# Fitting a minibinder to the chi subunit of DNA polymerase III

This site on the chi subunit of DNA polymerase III poses a mixed chemical problem. A helix presents a tryptophan among acidic side chains, while the neighboring loops offer a phenylalanine, prolines and backbone polar groups. A binder, here a helical one of 64 residues, has to cover the nonpolar surfaces without leaving buried polar groups unpaired.

Target sequence: MKNATFYLLEHDSKSGELSAHEALACDLAAERWRAGKRVLIVCEDEQQAIRLDEALWQRDPNAFVPHNLAGEGPRHGAPVELAWPQRRGNAPRDLLISLLPQFADFATAFHEVIDFVPYEDSLKQLARDRYKTYRSVGFRLTTATPPTH

Starting binder: SHKEELKKLFKNNPVLVEKFKKHADEYPDETLSDFAKFLFDLDGKEPPSSMEESVKIVKELLAQ

In silico complex, binder last:
């Protein structure tokens, strides 16, 4: 069974260089890695991936997340990999966290996917379109609110 | 030895080492140990069983 969880953003406040859903993606990747999972975060482009890479390096020194930017690690990569559609590893991973505006066909190779409903109204229609596509290709859909800190 | 192996891992992963050094002047011992474990895991090798050993080696290599 394939599962897709959509996190509903209730604000768009930035966290440093990251949007609200980008920061949440990093938090969720760290949580899943600590639970023993291998994670792929797919970004829209290289520039977004670089921003997230730098943010993960700058996290609390007591909360280190082993990660690499696609193309910088060995062939099976770090537990968390930051990629974009034109550059991503083929190694199997437990979780896809998608920051993409459109559904990506390679998501069907994952048993667990995390996606987002951004706070900005102009982006909500794209999220609805992705939701419909996940359902049409056999994902069980759930929604969640971001965990409180 | 674990020291010789970690020395090779530092040499073989210059981008990761540079990024690690760049983003903090000083790390707590747990993070130094986690970075060592990360590099060993990338090469499919076992890190030292002792956190204290990993920390000592990482500190020595970063001081160079």
């Amino acid at each position: 069974m394939k599962n897709a969880t959509f996190y509903l953003l209730e604000h768009d406040s930035k966290s440093g260089e990251l949007s609200a859903h980008e920061a949440l993606a990093c938090d969720l990747a760290a949580e899943r890695w600590r639970a023993g999972k291998r994670v792929l975060i797919v970004c829209e482009d290289e520039q977004q991936a670089i921003r997230l890479d730098e943010a993960l390096w700058q996290r609390d020194p007591n909360a280190f997340v082993p990660h690499n930017l696609a193309g910088e690690g060995p062939r099976h990569g770090a537990p968390v990999e930051l990629a974009w559609p034109q550059r991503r590893g083929n190694a199997p991973r437990d979780l896809l966290i998608s920051l993409l505006p459109q559904f990506a066909d390679f998501a069907t190779a994952f048993h667990e996917v995390i996606d987002f409903v951004p706070y900005e109204d102009s982006l909500k229609q794209l999220a609805r379109d992705r939701y419909k596509t996940y359902r049409s290709v056999g994902f069980r859909l759930t929604t969640a609110t971001p965990p409180t800190h | 030895s674990h020291k010789e192996e970690l020395k090779k891992l530092f040499k073989n992963n210059p981008v990761l080492v540079e990024k690690f050094k760049k983003h903090a002047d000083e790390y707590p011992d747990e993070t130094l140990s986690d970075f060592a474990k990360f590099l060993f895991d990338l090469d499919g090798k076992e890190p030292p069983s002792s956190m204290e050993e990993s920390v000592k080696i990482v500190k020595e290599l970063l001081a160079q």

All structures and effects on binding described here are computed estimates, and none has been tested by experiment.

At the start, the binder's second helix lies against target Trp57, and its third runs along target Phe64 and Pro66. Each variant changes the binder and is compared with the current lead, the best design so far.

## Lysine 19 to valine and proline 28 to tyrosine

This variant ranks lower than the start. Binder Lys19 forms salt bridges with target Asp53 and Glu72 and leans on Trp57, while binder Pro28 rests against target Pro61 and Asn62. The variant cannot be placed reliably. Lost charge pairing is a plausible cause, but the changes are not separated.

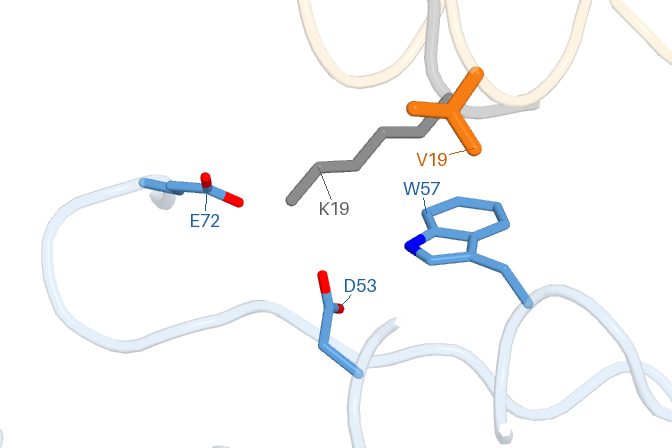
Lysine 19 to valine, overlaid on the earlier pose, with the old side chain gray, the new one orange, and target Asp53, Trp57 and Glu72 blue. Only one of the repeated predictions is pictured each time, with dashes for its possible hydrogen bonds; the text counts only contacts that most of the models share.

## Valine 15 to tyrosine

By the model, this variant is less likely to bind. Binder Val15 only grazes target Glu72, and with tyrosine no dependable binding arrangement emerges. There may be too little room for a ring.

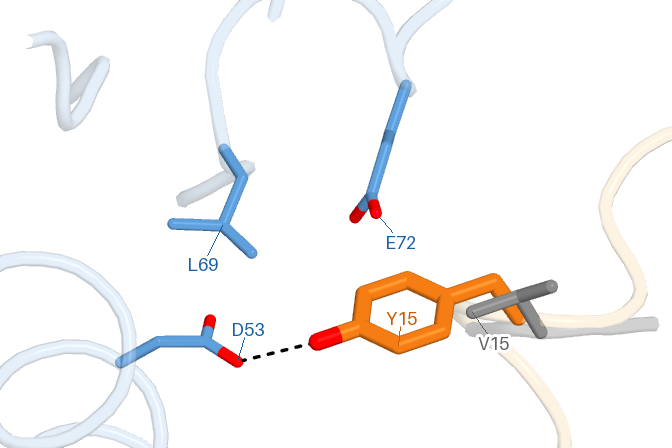
Valine 15 to tyrosine, with target Asp53, Leu69 and Glu72.

## Lysine 19 to tyrosine

The change ranks lower, and the binder's placement becomes uncertain. Tyrosine could in principle lie against target Trp57, but it cannot replace the salt bridges to Asp53 and Glu72. This suggests that the lysine's charge matters.

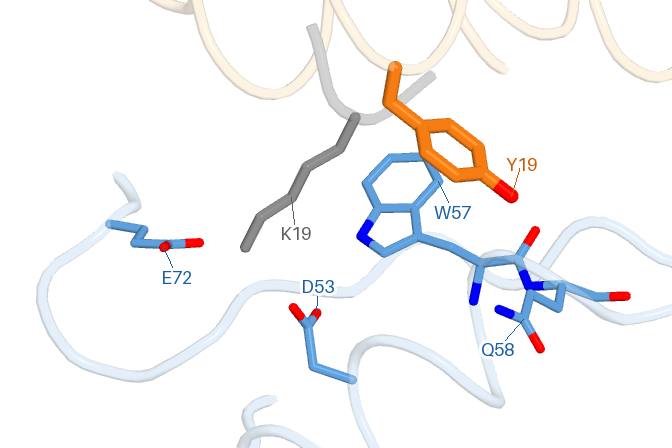
Lysine 19 to tyrosine, overlaid on the earlier pose, with target Asp53, Trp57, Gln58 and Glu72.

## Glutamate 4 to lysine and proline 28 to serine

Together these rank below the start. Binder Glu4 has no consistent target contact, whereas Pro28 touches target Pro61 and Asn62. Without a trustworthy model of the new complex, the contacts cannot say which change is responsible.

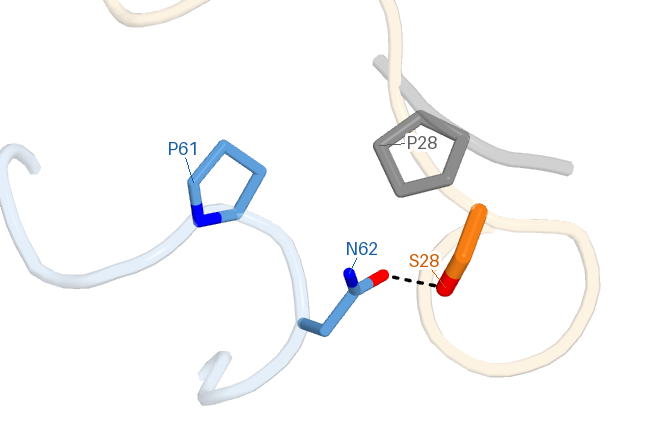
Proline 28 to serine, with target Pro61 and Asn62.

## Threonine 31 to tryptophan and phenylalanine 38 to leucine

The model finds this pair less likely to bind and settles on no clear pose. In the current lead, Thr31 hydrogen-bonds to the backbone of target Pro61 and touches Phe64, while binder Phe38 covers target Phe64, Pro66 and Ala78. Tryptophan may crowd the loop, leucine may cover too little, or both.

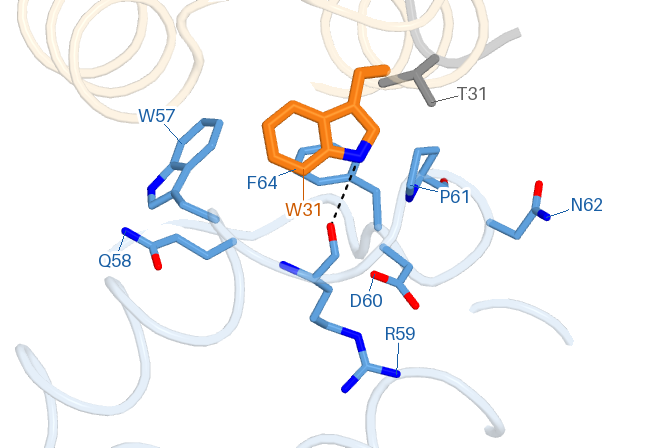
Threonine 31 to tryptophan, with nearby target residues including Trp57, Pro61 and Phe64.

## Phenylalanine 20 to aspartate

Aspartate lowers the ranking. Binder Phe20 sits against target Trp57, and the variant has no well-defined docking position. A carboxylate is probably a poor substitute because it offers little nonpolar surface and is costly to strip of water.

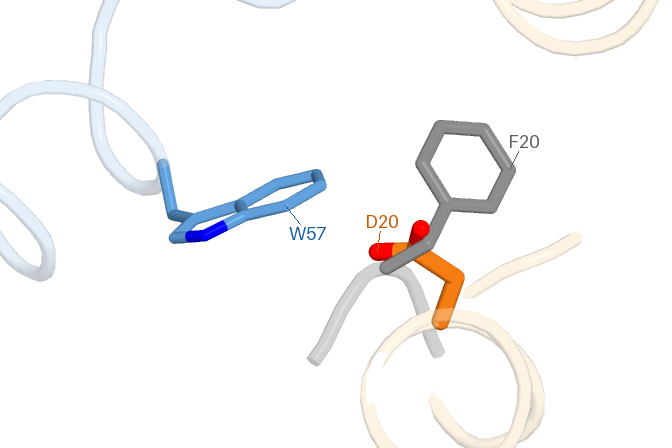
Phenylalanine 20 to aspartate, overlaid on the earlier pose, with target Trp57.

## Threonine 31 to valine

This variant ranks higher and becomes the current lead. Valine keeps threonine's branched shape but has a methyl in place of the hydroxyl, so it gives up the hydrogen bond to target Pro61 while still touching Phe64. Nearby, binder Tyr27 gains a hydrogen bond to the backbone of target Trp57. A compact nonpolar group seems to suit this spot better than the hydroxyl, even though that hydroxyl has a partner.

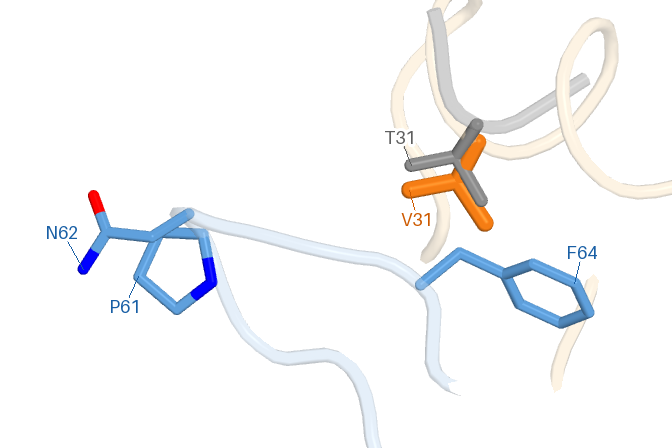
Threonine 31 to valine, with target Pro61, Asn62 and Phe64.

## Proline 28 to serine

The ranking rises sharply, and the serine is carried forward. In the current lead, Pro28 no longer holds a steady contact. Ser28 hydrogen-bonds to the backbone of target Pro61 through both its own backbone and its side chain, and rests on Asn62. Binder Val31 also reaches target Ala63.

Serine supplies an amide hydrogen and a hydroxyl that proline lacks, which likely explains the gain. The same change ranks lower when combined with Lys4 and Thr31, so a losing pair can conceal a change that helps in another setting.

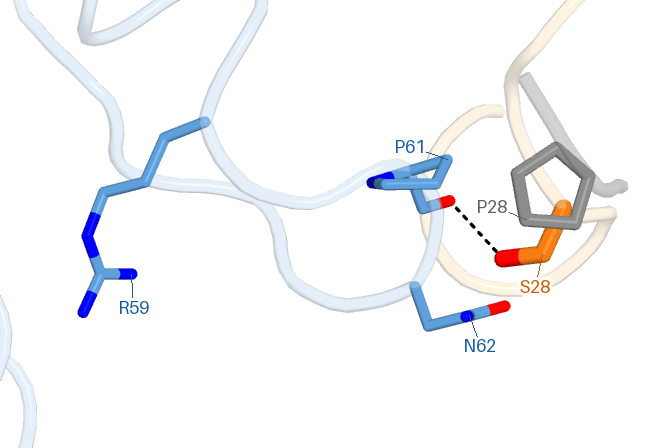
Proline 28 to serine, with target Arg59, Pro61 and Asn62.

## Glutamate 26 to leucine

The ranking is essentially unchanged, so the current lead stands. Either side chain, on the binder's second helix, merely brushes target Pro61. A salt bridge appears between binder Lys22 and target Glu54, without evident benefit.

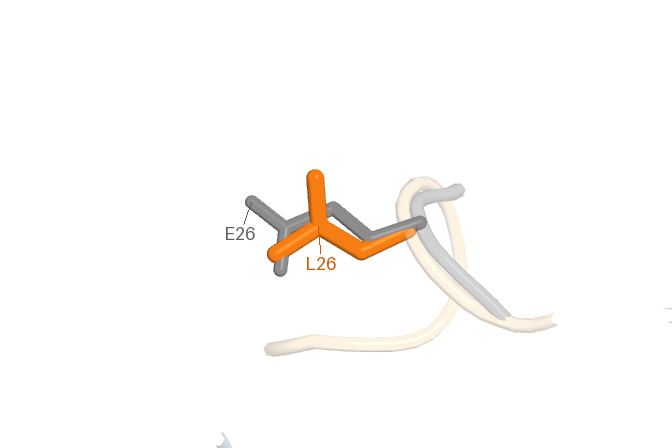
Glutamate 26 to leucine, with no target residue close enough to draw.

## Asparagine 12 to lysine and glutamate 26 to lysine

This pair is more likely to bind, by the model, and both changes are kept. Before and after, binder position 12 makes no lasting contact and position 26 only skims target Pro61, so direct contacts do not explain the gain. A more positive binder may better complement the site's acidic residues, though neither lysine can be credited alone.

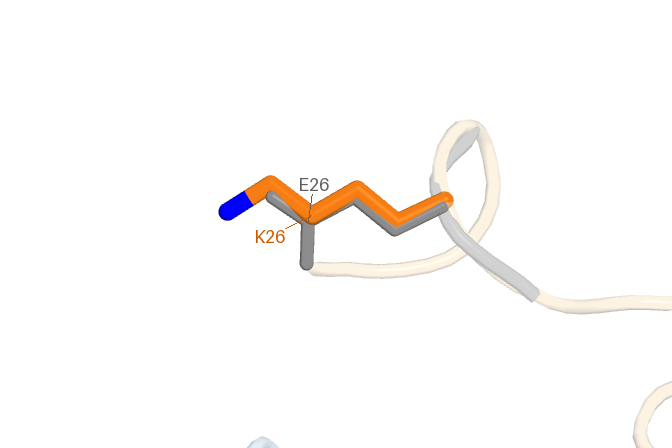
Glutamate 26 to lysine, with no target residue near enough to show.

## Aspartate 34 to phenylalanine

This variant ranks far lower. Binder Asp34 lies against target Phe64, whereas the new ring contacts target Trp33. Binder Val31 picks up target Pro61, but binder Ser28 loses its hydrogen bonds to that residue and its contact with target Asn62. The ring appears to find a new partner at the expense of the pairing between the loops.

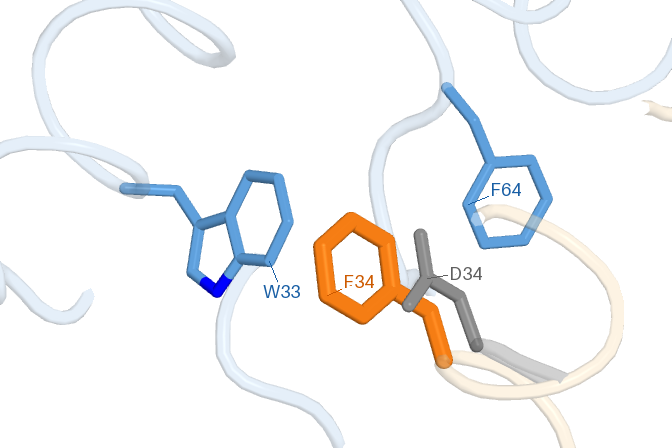
Aspartate 34 to phenylalanine, with target Trp33 and Phe64.

## Phenylalanine 35 to tyrosine

Adding this hydroxyl makes binding much less likely in the model. Both rings contact target Trp57 and Phe64, but in the variant binder Leu16 loses its hold on Trp57. The hydroxyl may be hard to accommodate in this nonpolar cluster, although the contacts only partly explain so large a drop.

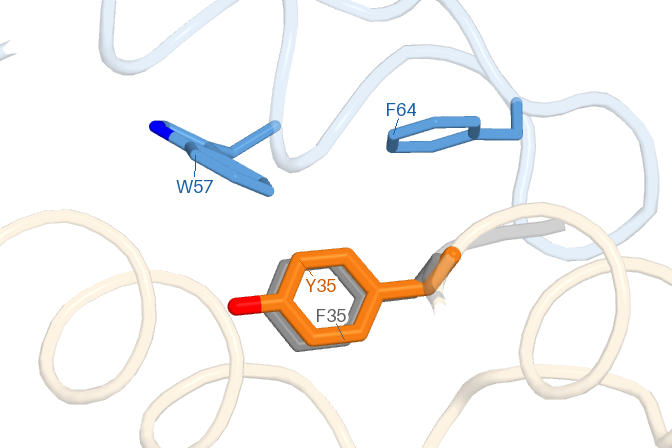
Phenylalanine 35 to tyrosine, with target Trp57 and Phe64.

## Asparagine 13 to tyrosine

Tyrosine here ranks higher and joins the current lead. Asn13, in a binder loop, hardly reaches target Pro74, whereas Tyr13 settles against it. Aromatic rings often pair well with proline, which plausibly accounts for the gain. Elsewhere, binder Phe20 gains contact with target Phe64, and binder His23 loses a hydrogen bond to target Glu54.

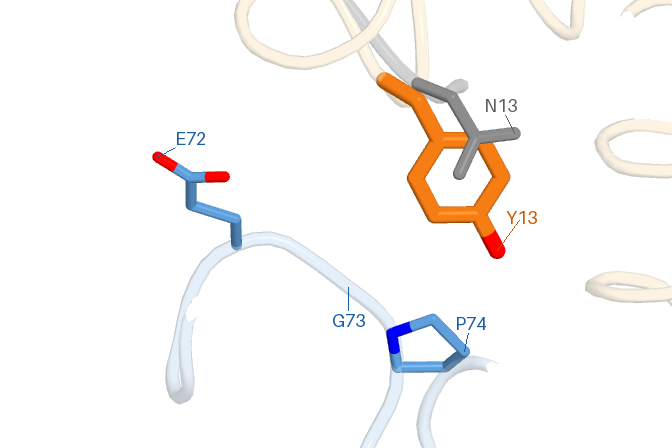
Asparagine 13 to tyrosine, with target Glu72, Gly73 and Pro74.

## Phenylalanine 20 to isoleucine and aspartate 34 to glutamate

The pair falls far below the current lead. Binder Phe20 spans target Trp57 and Phe64, but isoleucine reaches only Trp57, and binder Phe35 loses its own contact with that tryptophan. Binder Glu34 stays against target Phe64 and adds a hydrogen bond to its backbone. Thinner aromatic packing may outweigh the new bond, but either change could be at fault.

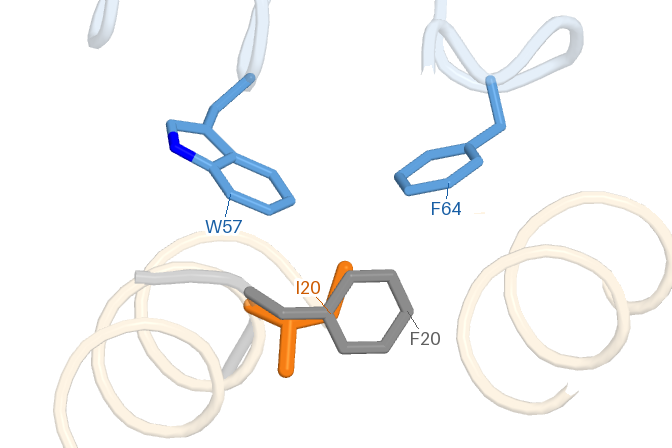
Phenylalanine 20 to isoleucine, with target Trp57 and Phe64.

## Valine 15 to serine and lysine 19 to tryptophan

By the model, this variant is far less likely to bind, and no convincing complex forms. In the current lead, Val15 rests on target Glu72, while Lys19 pairs with that acid and target Asp53. Losing the charge fits the other results at position 19, though the serine may also contribute.

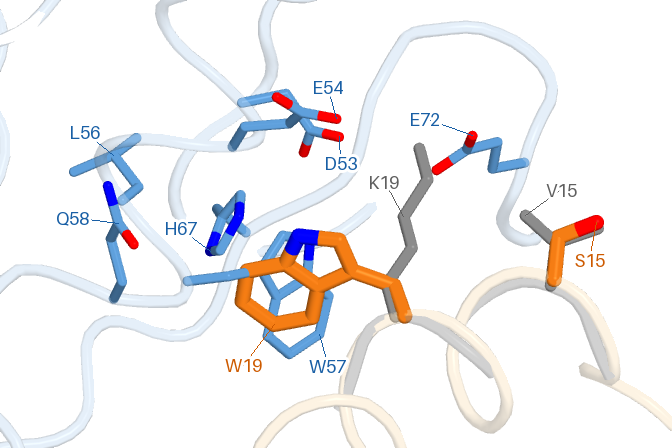
Lysine 19 to tryptophan and valine 15 to serine, overlaid on the earlier pose, with target residues including Asp53, Trp57 and Glu72.

## Lysine 19 to phenylalanine and valine 31 to tyrosine

These changes rank much lower and leave the pose unresolved. Phenylalanine cannot make the lysine's salt bridges, and tyrosine must fit where binder Val31 nestles against target Asn62, Ala63 and Phe64. Lost charge and crowding are both reasonable explanations.

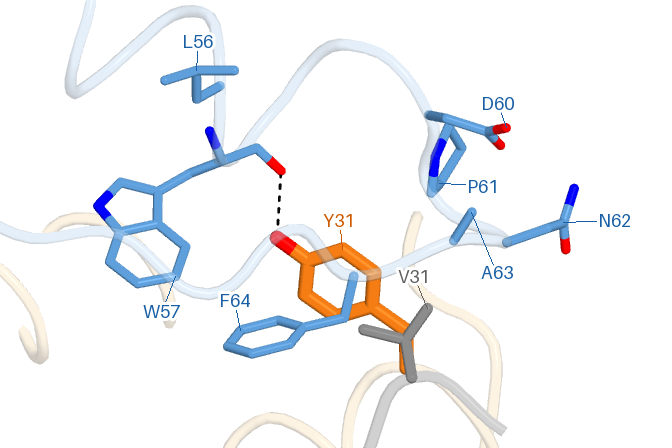
Valine 31 to tyrosine, with target residues including Asn62, Ala63 and Phe64.

## Phenylalanine 38 to tryptophan

This variant ranks about level with the current lead and is not kept. The larger ring retains target Phe64, Pro66 and Ala78 and extends to Pro79. Meanwhile, binder Leu16 parts from target Asn68 and binder Phe20 from target Phe64, so gains and losses may cancel.

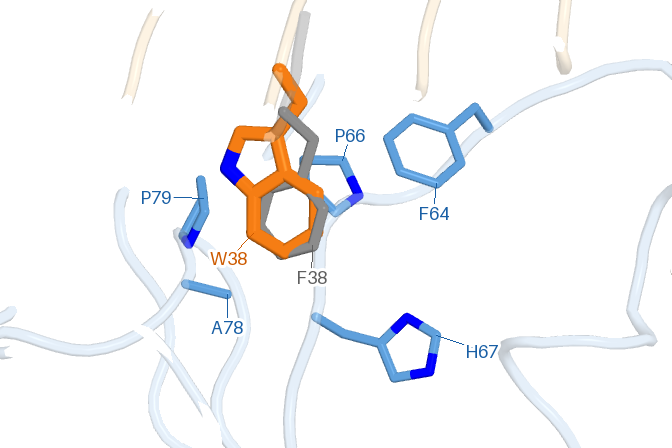
Phenylalanine 38 to tryptophan, with target Phe64, Pro66, His67, Ala78 and Pro79.

## Histidine 23 to tyrosine and tyrosine 27 to alanine

The ranking scarcely moves, and neither change is retained. Binder Tyr23 keeps histidine's contacts with target Trp57 and Gln58, adds packing against Glu54, and hydrogen-bonds to Glu54 and Gln58. Binder Ala27 gives up the hydrogen bond to the backbone of target Trp57 and just grazes Pro61. One change may offset the other.

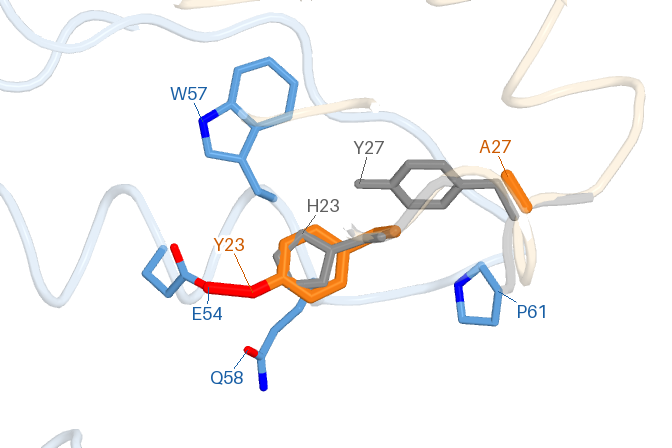
Histidine 23 to tyrosine and tyrosine 27 to alanine, with target Glu54, Trp57, Gln58 and Pro61.

## The resulting design

The best design ranks far above the start, with a confidently predicted interface. It carries asparagine 12 to lysine, asparagine 13 to tyrosine, glutamate 26 to lysine, proline 28 to serine and threonine 31 to valine.

Final sequence: SHKEELKKLFKKYPVLVEKFKKHADKYSDEVLSDFAKFLFDLDGKEPPSSMEESVKIVKELLAQ

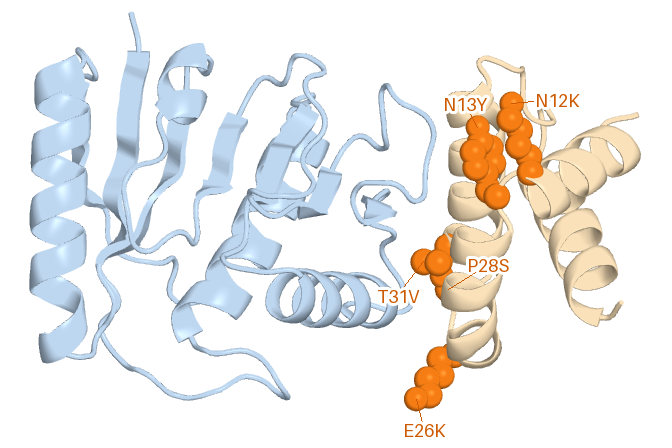
The whole final complex, with the target pale blue, the binder pale orange, and side chains that differ from the start as orange spheres.

## What this target wants from a binder

The predictions favor a nonpolar center, with binder Phe20 and Phe35 spanning target Trp57 and Phe64, supported by binder Leu16. Position 31 suits a small hydrophobic residue such as valine, and position 38 accepts phenylalanine or tryptophan.

Around that center, they favor lysine at 19 to pair with target Asp53 and Glu72, serine at 28 to hydrogen-bond with the backbone of target Pro61, and tyrosine at 13 against target Pro74. Lysines at 12 and 26 are favored together, despite little direct contact.

The modeled results argue against removing the charge at 19, placing an acid at 20, adding a hydroxyl to the ring at 35, or putting aromatic bulk at 15 or 34. Large rings at 31 also look unfavorable, although that evidence comes only from paired changes.